The starting design is a 94-residue, mostly helical minibinder that cannot be placed on its target with any confidence. That target is a bacterial methyltransferase domain-containing protein. All structures and binding effects here are computed predictions, not experimental measurements.

Target sequence: MKVTGEETAKIENTIKTVDLGCGPKKRAGAFGVDHFPYPGVDVVCNLNHFPWPLEGGLFNEVYASHVIEHIKSIPDFMREIYRISQDGAIVKISTPHFTSIDSWKDPTHLWHLSAEWYAPFCEPDKYLASQLSGFEVIDSEVKFSSSLRNIIPKAICYFWGQKKWEKHYAFRYPAKNIYTTLRVVKRVGQ

Starting binder: GLSSFSKEIEEEEKEEVEEWKKSPDYTEEDLQLSINFNDAAAAHDAAVANGADNVAEAKRAFLDAFEAFVDALGYDYEAFMIEVGGEEGEAMLQ

Predicted complex (target, then binder):
């Protein structure tokens, strides 16, 4: 059974935000989706079972904080985000960077992602538009833990770029998390 | 566009600073150097974003804050800038 626009409107008339994998601390004002029925979850659903029980075109803002590393098919995950989103929707995804111990210490993590994990979904020449493409990157930033030595990788990123840091220095000066912001781009008549 | 992850990131940074203060290696001098570096980086970012006339001055201030931090850690700042930045890093020493 799909969640409809009517059900979404009952929860929040002025904000059309979904929090995918929201856990016990759902973002205020968001429509909550999680596989466990914590207080505040609006739809109980396993995000690894596609298609999700959500109608297309519902949301203009999508959060998935520390979810993507548990997803069996990232392409299917991104296709469902595209489907449930309005054109122009903002998608905010966070995940441990592959150099972080947080990426590895949880045995349920399937992926250890780099800062440019999103690239296949933003490059229409590389993939069929209807299968993978449909996003524009706004930003994809790594953040470092607050410790004395992390000023060095911050400086490398500032002077020479995040790509240089990730390519040559990421194992010497590890990151903590990736914060990726994308925009959904839907073609007219599709 | 819409705002970034600013609030989530800010909360995580506050928690991590409190954990750092519990470390046996923590000193208030090192915290002040870290604050100075972060403030200079923010000032440089703001100058770039606003197209301010002082972008070069803000970059120099940021490099100076970074040098003070590298020196406090006992690293050779000149060697670091050459190793990591090559010709570009060497030019920044000018």
């Amino acid at each position: 059974m799909k969640v409809t626009g009517e059900e979404t409107a009952k929860i929040e008339n002025t904000i059309k935000t979904v929090d995918l994998g929201c856990g016990p601390k759902k973002r205020a004002g968001a429509f909550g989706v999680d596989h466990f029925p914590y207080p505040g979850v609006d739809v109980v659903c396993n995000l690894n079972h596609f298609p999700w029980p959500l109608e297309g075109g519902l949301f203009n803002e999508v959060y998935a904080s520390h979810v993507i590393e548990h997803i069996k098919s990232i392409p299917d995950f991104m296709r469902e985000i595209y489907r449930i989103s309005q054109d122009g929707a903002i998608v905010k995804i966070s995940t441990p960077h592959f150099t972080s111990i947080d990426s590895w210490k949880d045995p349920t993590h399937l992926w250890h992602l780099s800062a440019e994990w999103y690239a296949p979904f933003c490059e229409p020449d590389k993939y069929l538009a209807s299968q993978l493409s449909g996003f524009e990157v706004i930003d994809s930033e790594v953040k470092f833990s607050s410790s004395l030595r992390n000023i060095i990788p911050k400086a490398i990123c500032y002077f020479w770029g995040q790509k240089k840091w990730e390519k040559h220095y990421a194992f010497r000066y590890p990151a903590k998390n990736i914060y990726t912001t994308l925009r959904v781009v839907k073609r007219v008549g599709q | 566009g819409l705002s970034s992850f600013s609030k989530e990131i800010e909360e995580e940074e506050k928690e991590e600073v409190e954990e750092w203060k519990k470390s046996p290696d923590y000193t208030e001098e090192d915290l002040q150097l870290s604050i100075n570096f972060n403030d200079a980086a923010a000032a440089h970012d703001a100058a770039v974003a606003n197209g301010a006339d002082n972008v070069a001055e803000a970059k120099r201030a940021f490099l100076d804050a970074f040098e003070a931090f590298v020196d406090a850690l006992g690293y050779d700042y000149e060697a670091f800038m050459i190793e990591v930045g090559g010709e570009e890093g060497e030019a920044m020493l000018q």

Each step mutates the incumbent, the best binder so far.

## Step 1: E12K

Which way, if any, does E12K move binding? Neither way, in the prediction. The new lysine in binder helix 1 hydrogen-bonds to target H66, but the start offers no reliable contacts for comparison. The starting design remains the incumbent.

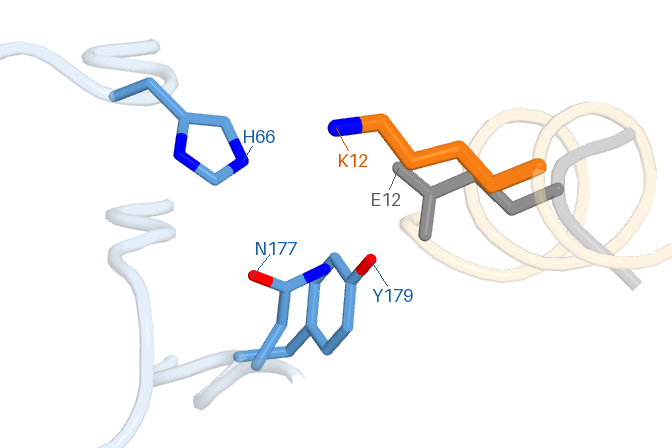
E12K is shown with the old side chain in gray, the new one in orange, and target H66, N177 and Y179 in blue. Each close-up shows one of several predicted models, with close polar atoms joined by dashes; the text follows the consensus of the predictions, so the two can differ.

## Step 2: E16D

What would you expect E16D to do to binding? It is predicted to strengthen it. The binder now has a defined pose, with D16 in helix 1 resting against target S145, S146 and K176 and forming a salt bridge to that lysine. Aspartate keeps glutamate's charge on a side chain one carbon shorter, which may fit better against this loop and strand. E16D is carried forward.

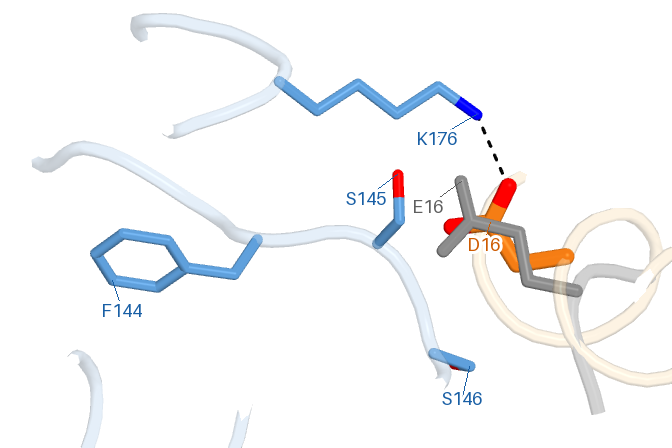
E16D is shown beside target F144, S145, S146 and K176.

## Step 3: E12Q and F62V

What's the verdict on E12Q together with F62V? Very favourable: modelled binding improves greatly. Binder E12 has a salt bridge to target K176 and hydrogen bonds to target N177 and Y179, whereas the uncharged Q12 simply lies against K176. In helix 3, V62 meets target Y158 and F159, as the phenylalanine does.

Elsewhere, binder S34, A41 and F66 gain packing against target I151, Y158 and F159, respectively. The smaller valine may let helices 2 and 3 settle onto the target helix, although this step alone cannot divide the credit. Both mutations join the incumbent.

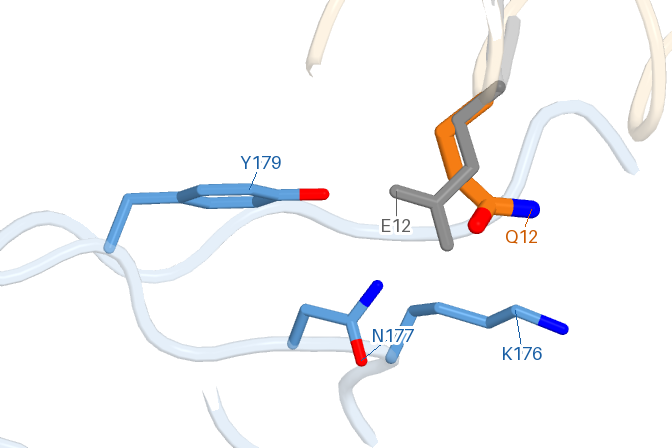
E12Q is shown with target K176, N177 and Y179.

## Step 4: F69V

Is the F69V variant a stronger binder than the incumbent, or a weaker one? A far stronger one, by prediction. In helix 3, F69 contacts target R149 and I151, while V69 contacts target L148 and I151. Binder L2 also gains a backbone hydrogen bond to target K92. A compact, branched side chain plausibly fits against these aliphatic target residues better than a bulky ring. F69V is kept.

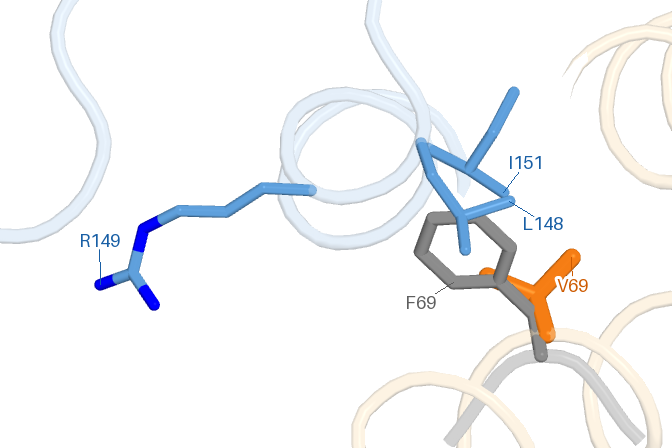
F69V is shown with target L148, R149 and I151.

## Step 5: S3Y

Is S3Y likely to strengthen binding? No, it is predicted to be neutral. In the binder's opening loop, S3 only grazes target K92, whereas Y3 makes backbone hydrogen bonds with target E61 and K92. Binder F5 and E8 also pick up contacts with target Y63. The added contacts bring no evident benefit, and the incumbent keeps S3.

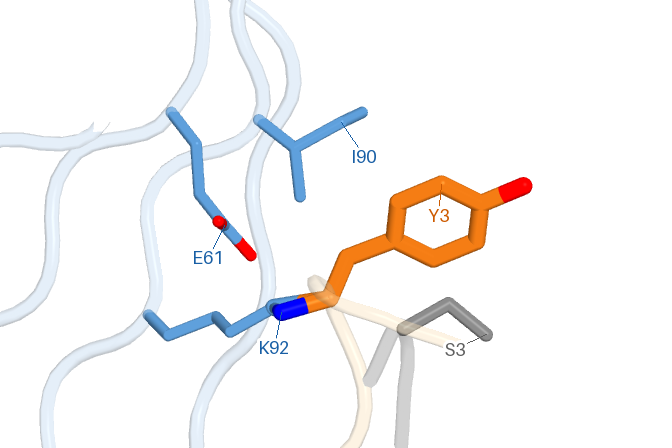
S3Y is shown near target E61, I90 and K92.

## Step 6: Q12E

In which direction does Q12E shift binding? Computed binding stays about level. Restoring glutamate in helix 1 trades packing against target K176 for hydrogen bonds to target N177 and Y179. This suggests that F62V supplies most of the gain in step 3, though the comparison is now made with V69 present. Q12 stays.

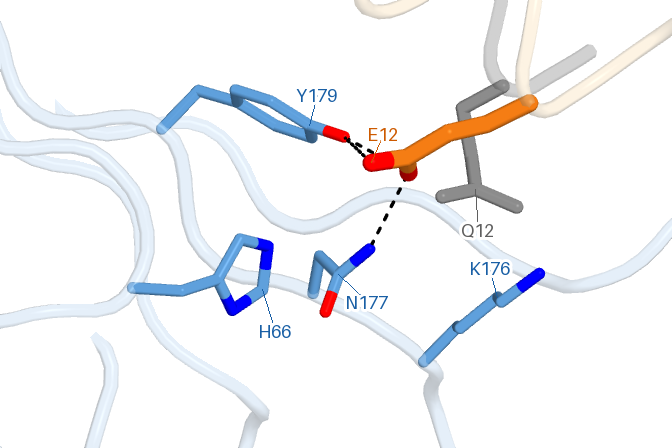
Q12E is shown with target H66, K176, N177 and Y179.

## Step 7: G1W and E83Y

What should G1W and E83Y together do to binding? Probably nothing, according to the model. Binder G1 brushes target E61, Y63 and K92, and W1 finds no lasting contact. In helix 4, position 83 only skims target Y169 and R172 as either residue, and binder L2 loses its backbone bond to target K92. Both rings seem too peripheral to be buried, and neither is adopted.

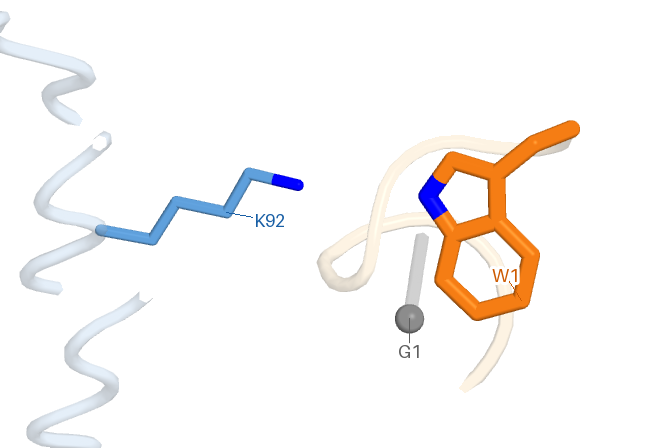
G1W is shown near target K92, with the old binder laid onto the new pose.

## Step 8: L2E and F5V

How does the pair L2E and F5V fare? Neutrally, with predicted binding about unchanged. In the opening loop, E2 loses the backbone bond that L2 makes to target K92. Binder F5 spreads across target K92, I93, S94, Y179 and T180, while the smaller V5 reaches target Y63 and K92. Binder D16 also loses its packing against target S145. The contacts do not explain why these losses cost so little. The incumbent stands.

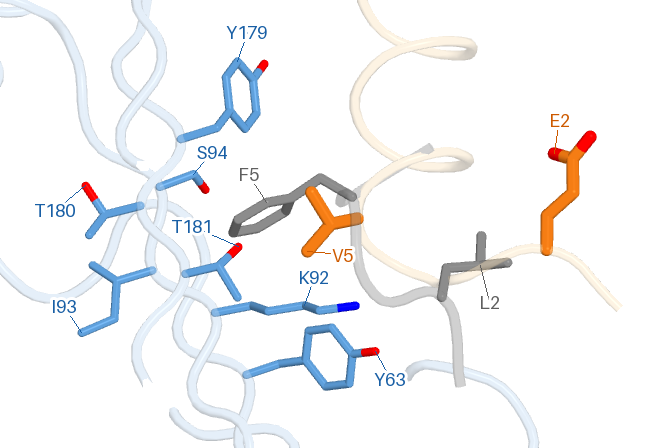
F5V and L2E are shown with target Y63, K92, I93, S94, Y179, T180 and T181.

## Step 9: N38V

Does N38V make a stronger binder or a weaker one? Neither; it is expected to bind equivalently. In helix 2, N38 hydrogen-bonds to target K154. Valine has no polar group to offer and makes only glancing contact with target I151 and K154. The bond may be worth little because water can satisfy the lysine instead. N38 is retained.

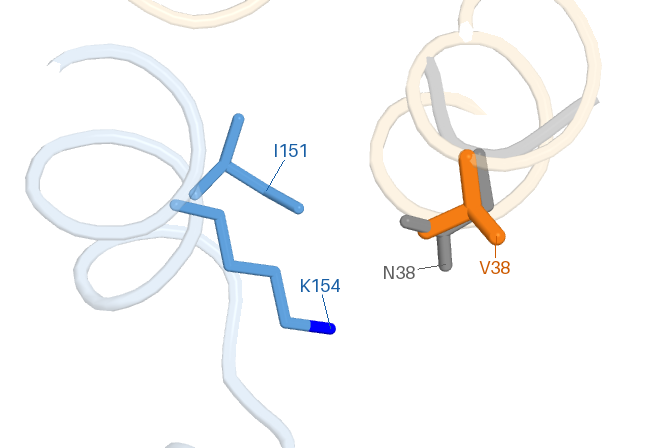
N38V is shown beside target I151 and K154.

## Step 10: S3T

Is S3T likely to tighten binding? No, the modelled effect is neutral. Serine's faint contact with target K92 gives way to a threonine with no stable partner, and binder L2 loses its backbone bond to that lysine. Taken with S3Y, this suggests that the loop position contributes little. S3 stays.

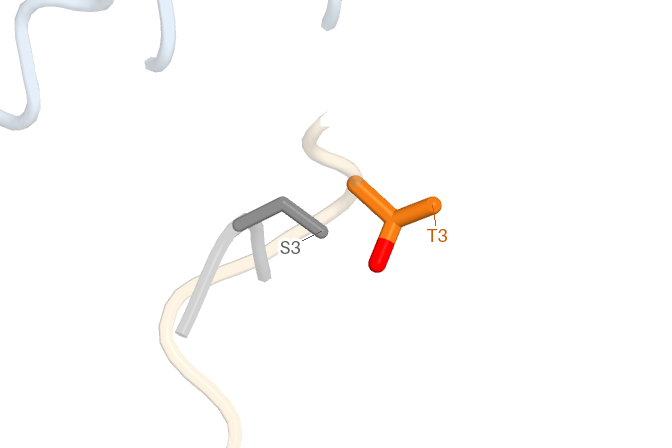
S3T is shown with the old binder laid onto the new pose and no target residue close enough to draw.

## Step 11: E8Q

Does E8Q move binding up or down? No shift is predicted. In helix 1, E8 forms a salt bridge with target R27, hydrogen-bonds to target S65 and S94, and lies against target Y179. The similarly shaped glutamine keeps all these partners, with a hydrogen bond replacing the salt bridge. Reach and hydrogen bonding may matter more here than charge. The incumbent keeps E8.

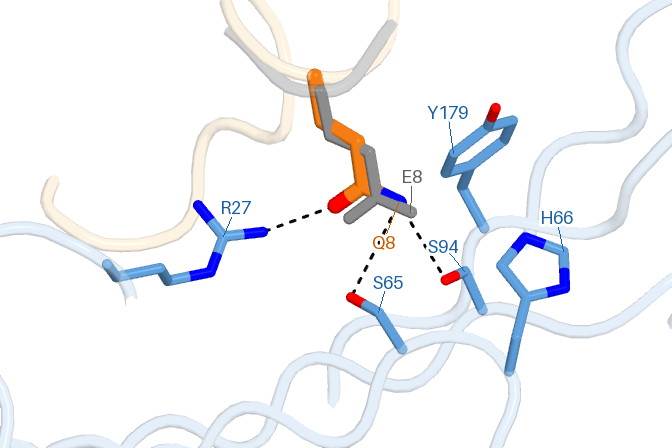
E8Q is shown with target R27, S65, H66, S94 and Y179.

## Step 12: F80M

What would you expect from F80M? Little or no change in computed binding. In helix 4, F80 covers target I152, I156 and W160, while methionine keeps only I152. Binder V84 gains contact with target I156, perhaps compensating in part. Binder F66 loses its packing against target F159, and binder L2 its bond to target K92. F80M is not carried forward.

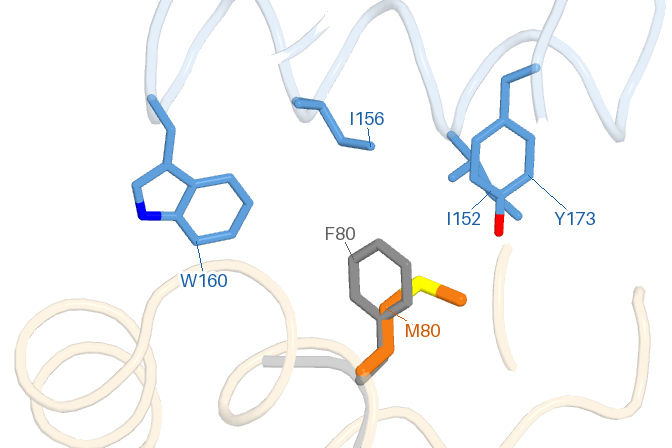
F80M is shown with target I152, I156, W160 and Y173.

## Step 13: F66W

What's the verdict on F66W? Neutral, with predicted binding much the same. Either ring in helix 3 lies against target I151, I152, A155 and F159, so this patch appears to accommodate both. Binder K59 gains packing with target F159, and binder E88 a salt bridge to target K164. Meanwhile, binder V84 moves its backbone bond from target K164 to Y169, and binder F80 loses target I156. These shifts may cancel, and F66 remains.

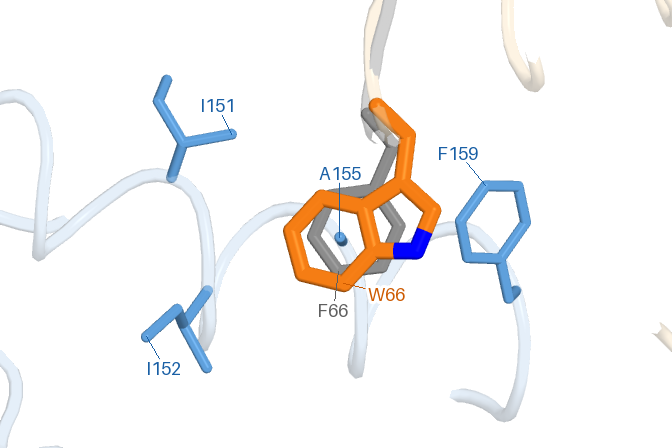
F66W is shown against target I151, I152, A155 and F159.

## Step 14: F37W

Is the F37W variant stronger or weaker than the incumbent? Neither; the two are modelled as equivalent. In helix 2, F37 contacts target I151 and A155, and tryptophan extends this to target K154 and Y158. Binder Y75, however, loses its hydrogen bond to target R149, possibly offsetting the wider coverage. F37 is retained.

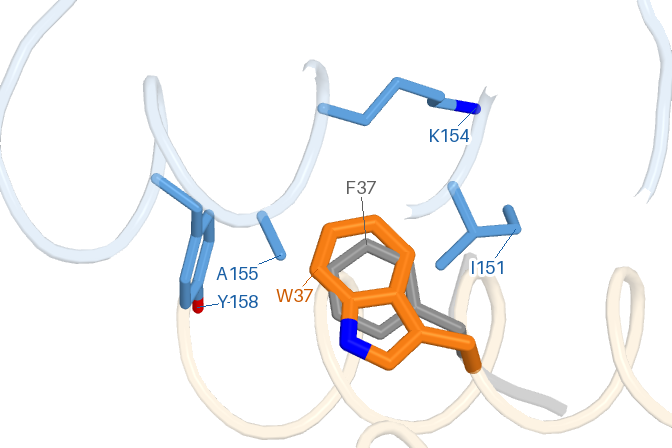
F37W is shown with target I151, K154, A155 and Y158.

## Step 15: V84I

Is V84I likely to improve binding? No, the prediction is neutral. In helix 4, V84 lies against target W160 and Y169 and makes a backbone hydrogen bond to target K164. Isoleucine keeps the W160 packing but moves the backbone bond to Y169. Binder E88 gains a salt bridge to target K164, while binder L2, D16 and F80 lose contacts with target K92, S145 and I156, respectively. The extra carbon seems merely to rearrange the interface, and V84 stays.

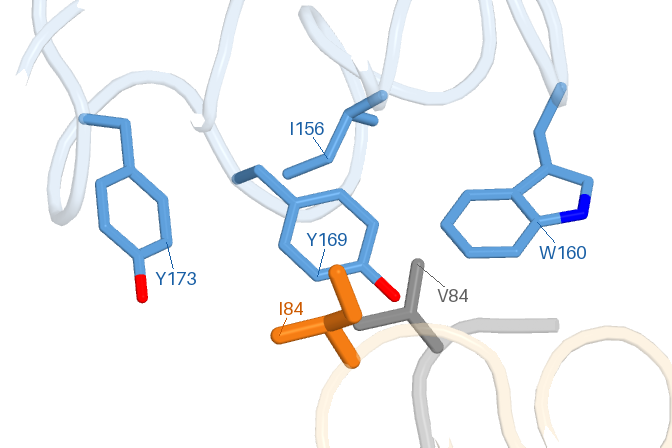
V84I is shown with target I156, W160, Y169 and Y173.

## What this target wants

The best design overall is the incumbent from step 4, carrying E12Q, E16D, F62V and F69V. It has a confidently modelled interface and is predicted to bind far better than the start.

Final binder: GLSSFSKEIEEQEKEDVEEWKKSPDYTEEDLQLSINFNDAAAAHDAAVANGADNVAEAKRAVLDAFEAVVDALGYDYEAFMIEVGGEEGEAMLQ

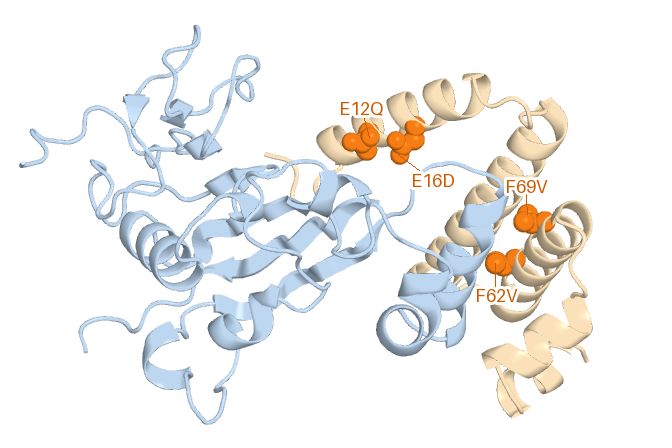
The final complex is shown with the target in pale blue, the binder in pale orange, and the side chains that differ from the start as orange spheres.

The predictions favour a hydrophobic surface fitted around the target's helical stretch from L148 to W160. Binder W20, L33 and L73 meet target L148, while binder F37, F66 and F80 lay aromatic rings along the helix, and binder M81, V84 and M92 cover target W160. Within this surface, compact valine is favoured at binder position 69 and probably at 62.

Along the target's strands and loops, the predictions favour polar side chains of suitable length: a short aspartate at binder position 16 for target K176, and glutamate or glutamine at positions 8 and 12.

The choices to avoid are phenylalanine at binder position 69, probably phenylalanine at 62, and glutamate at 16. Enlarging positions 37, 66 or 84 brings no predicted gain, and neither do the mutations tried in the opening loop. On this target, fit appears to matter more than added bulk or extra contacts.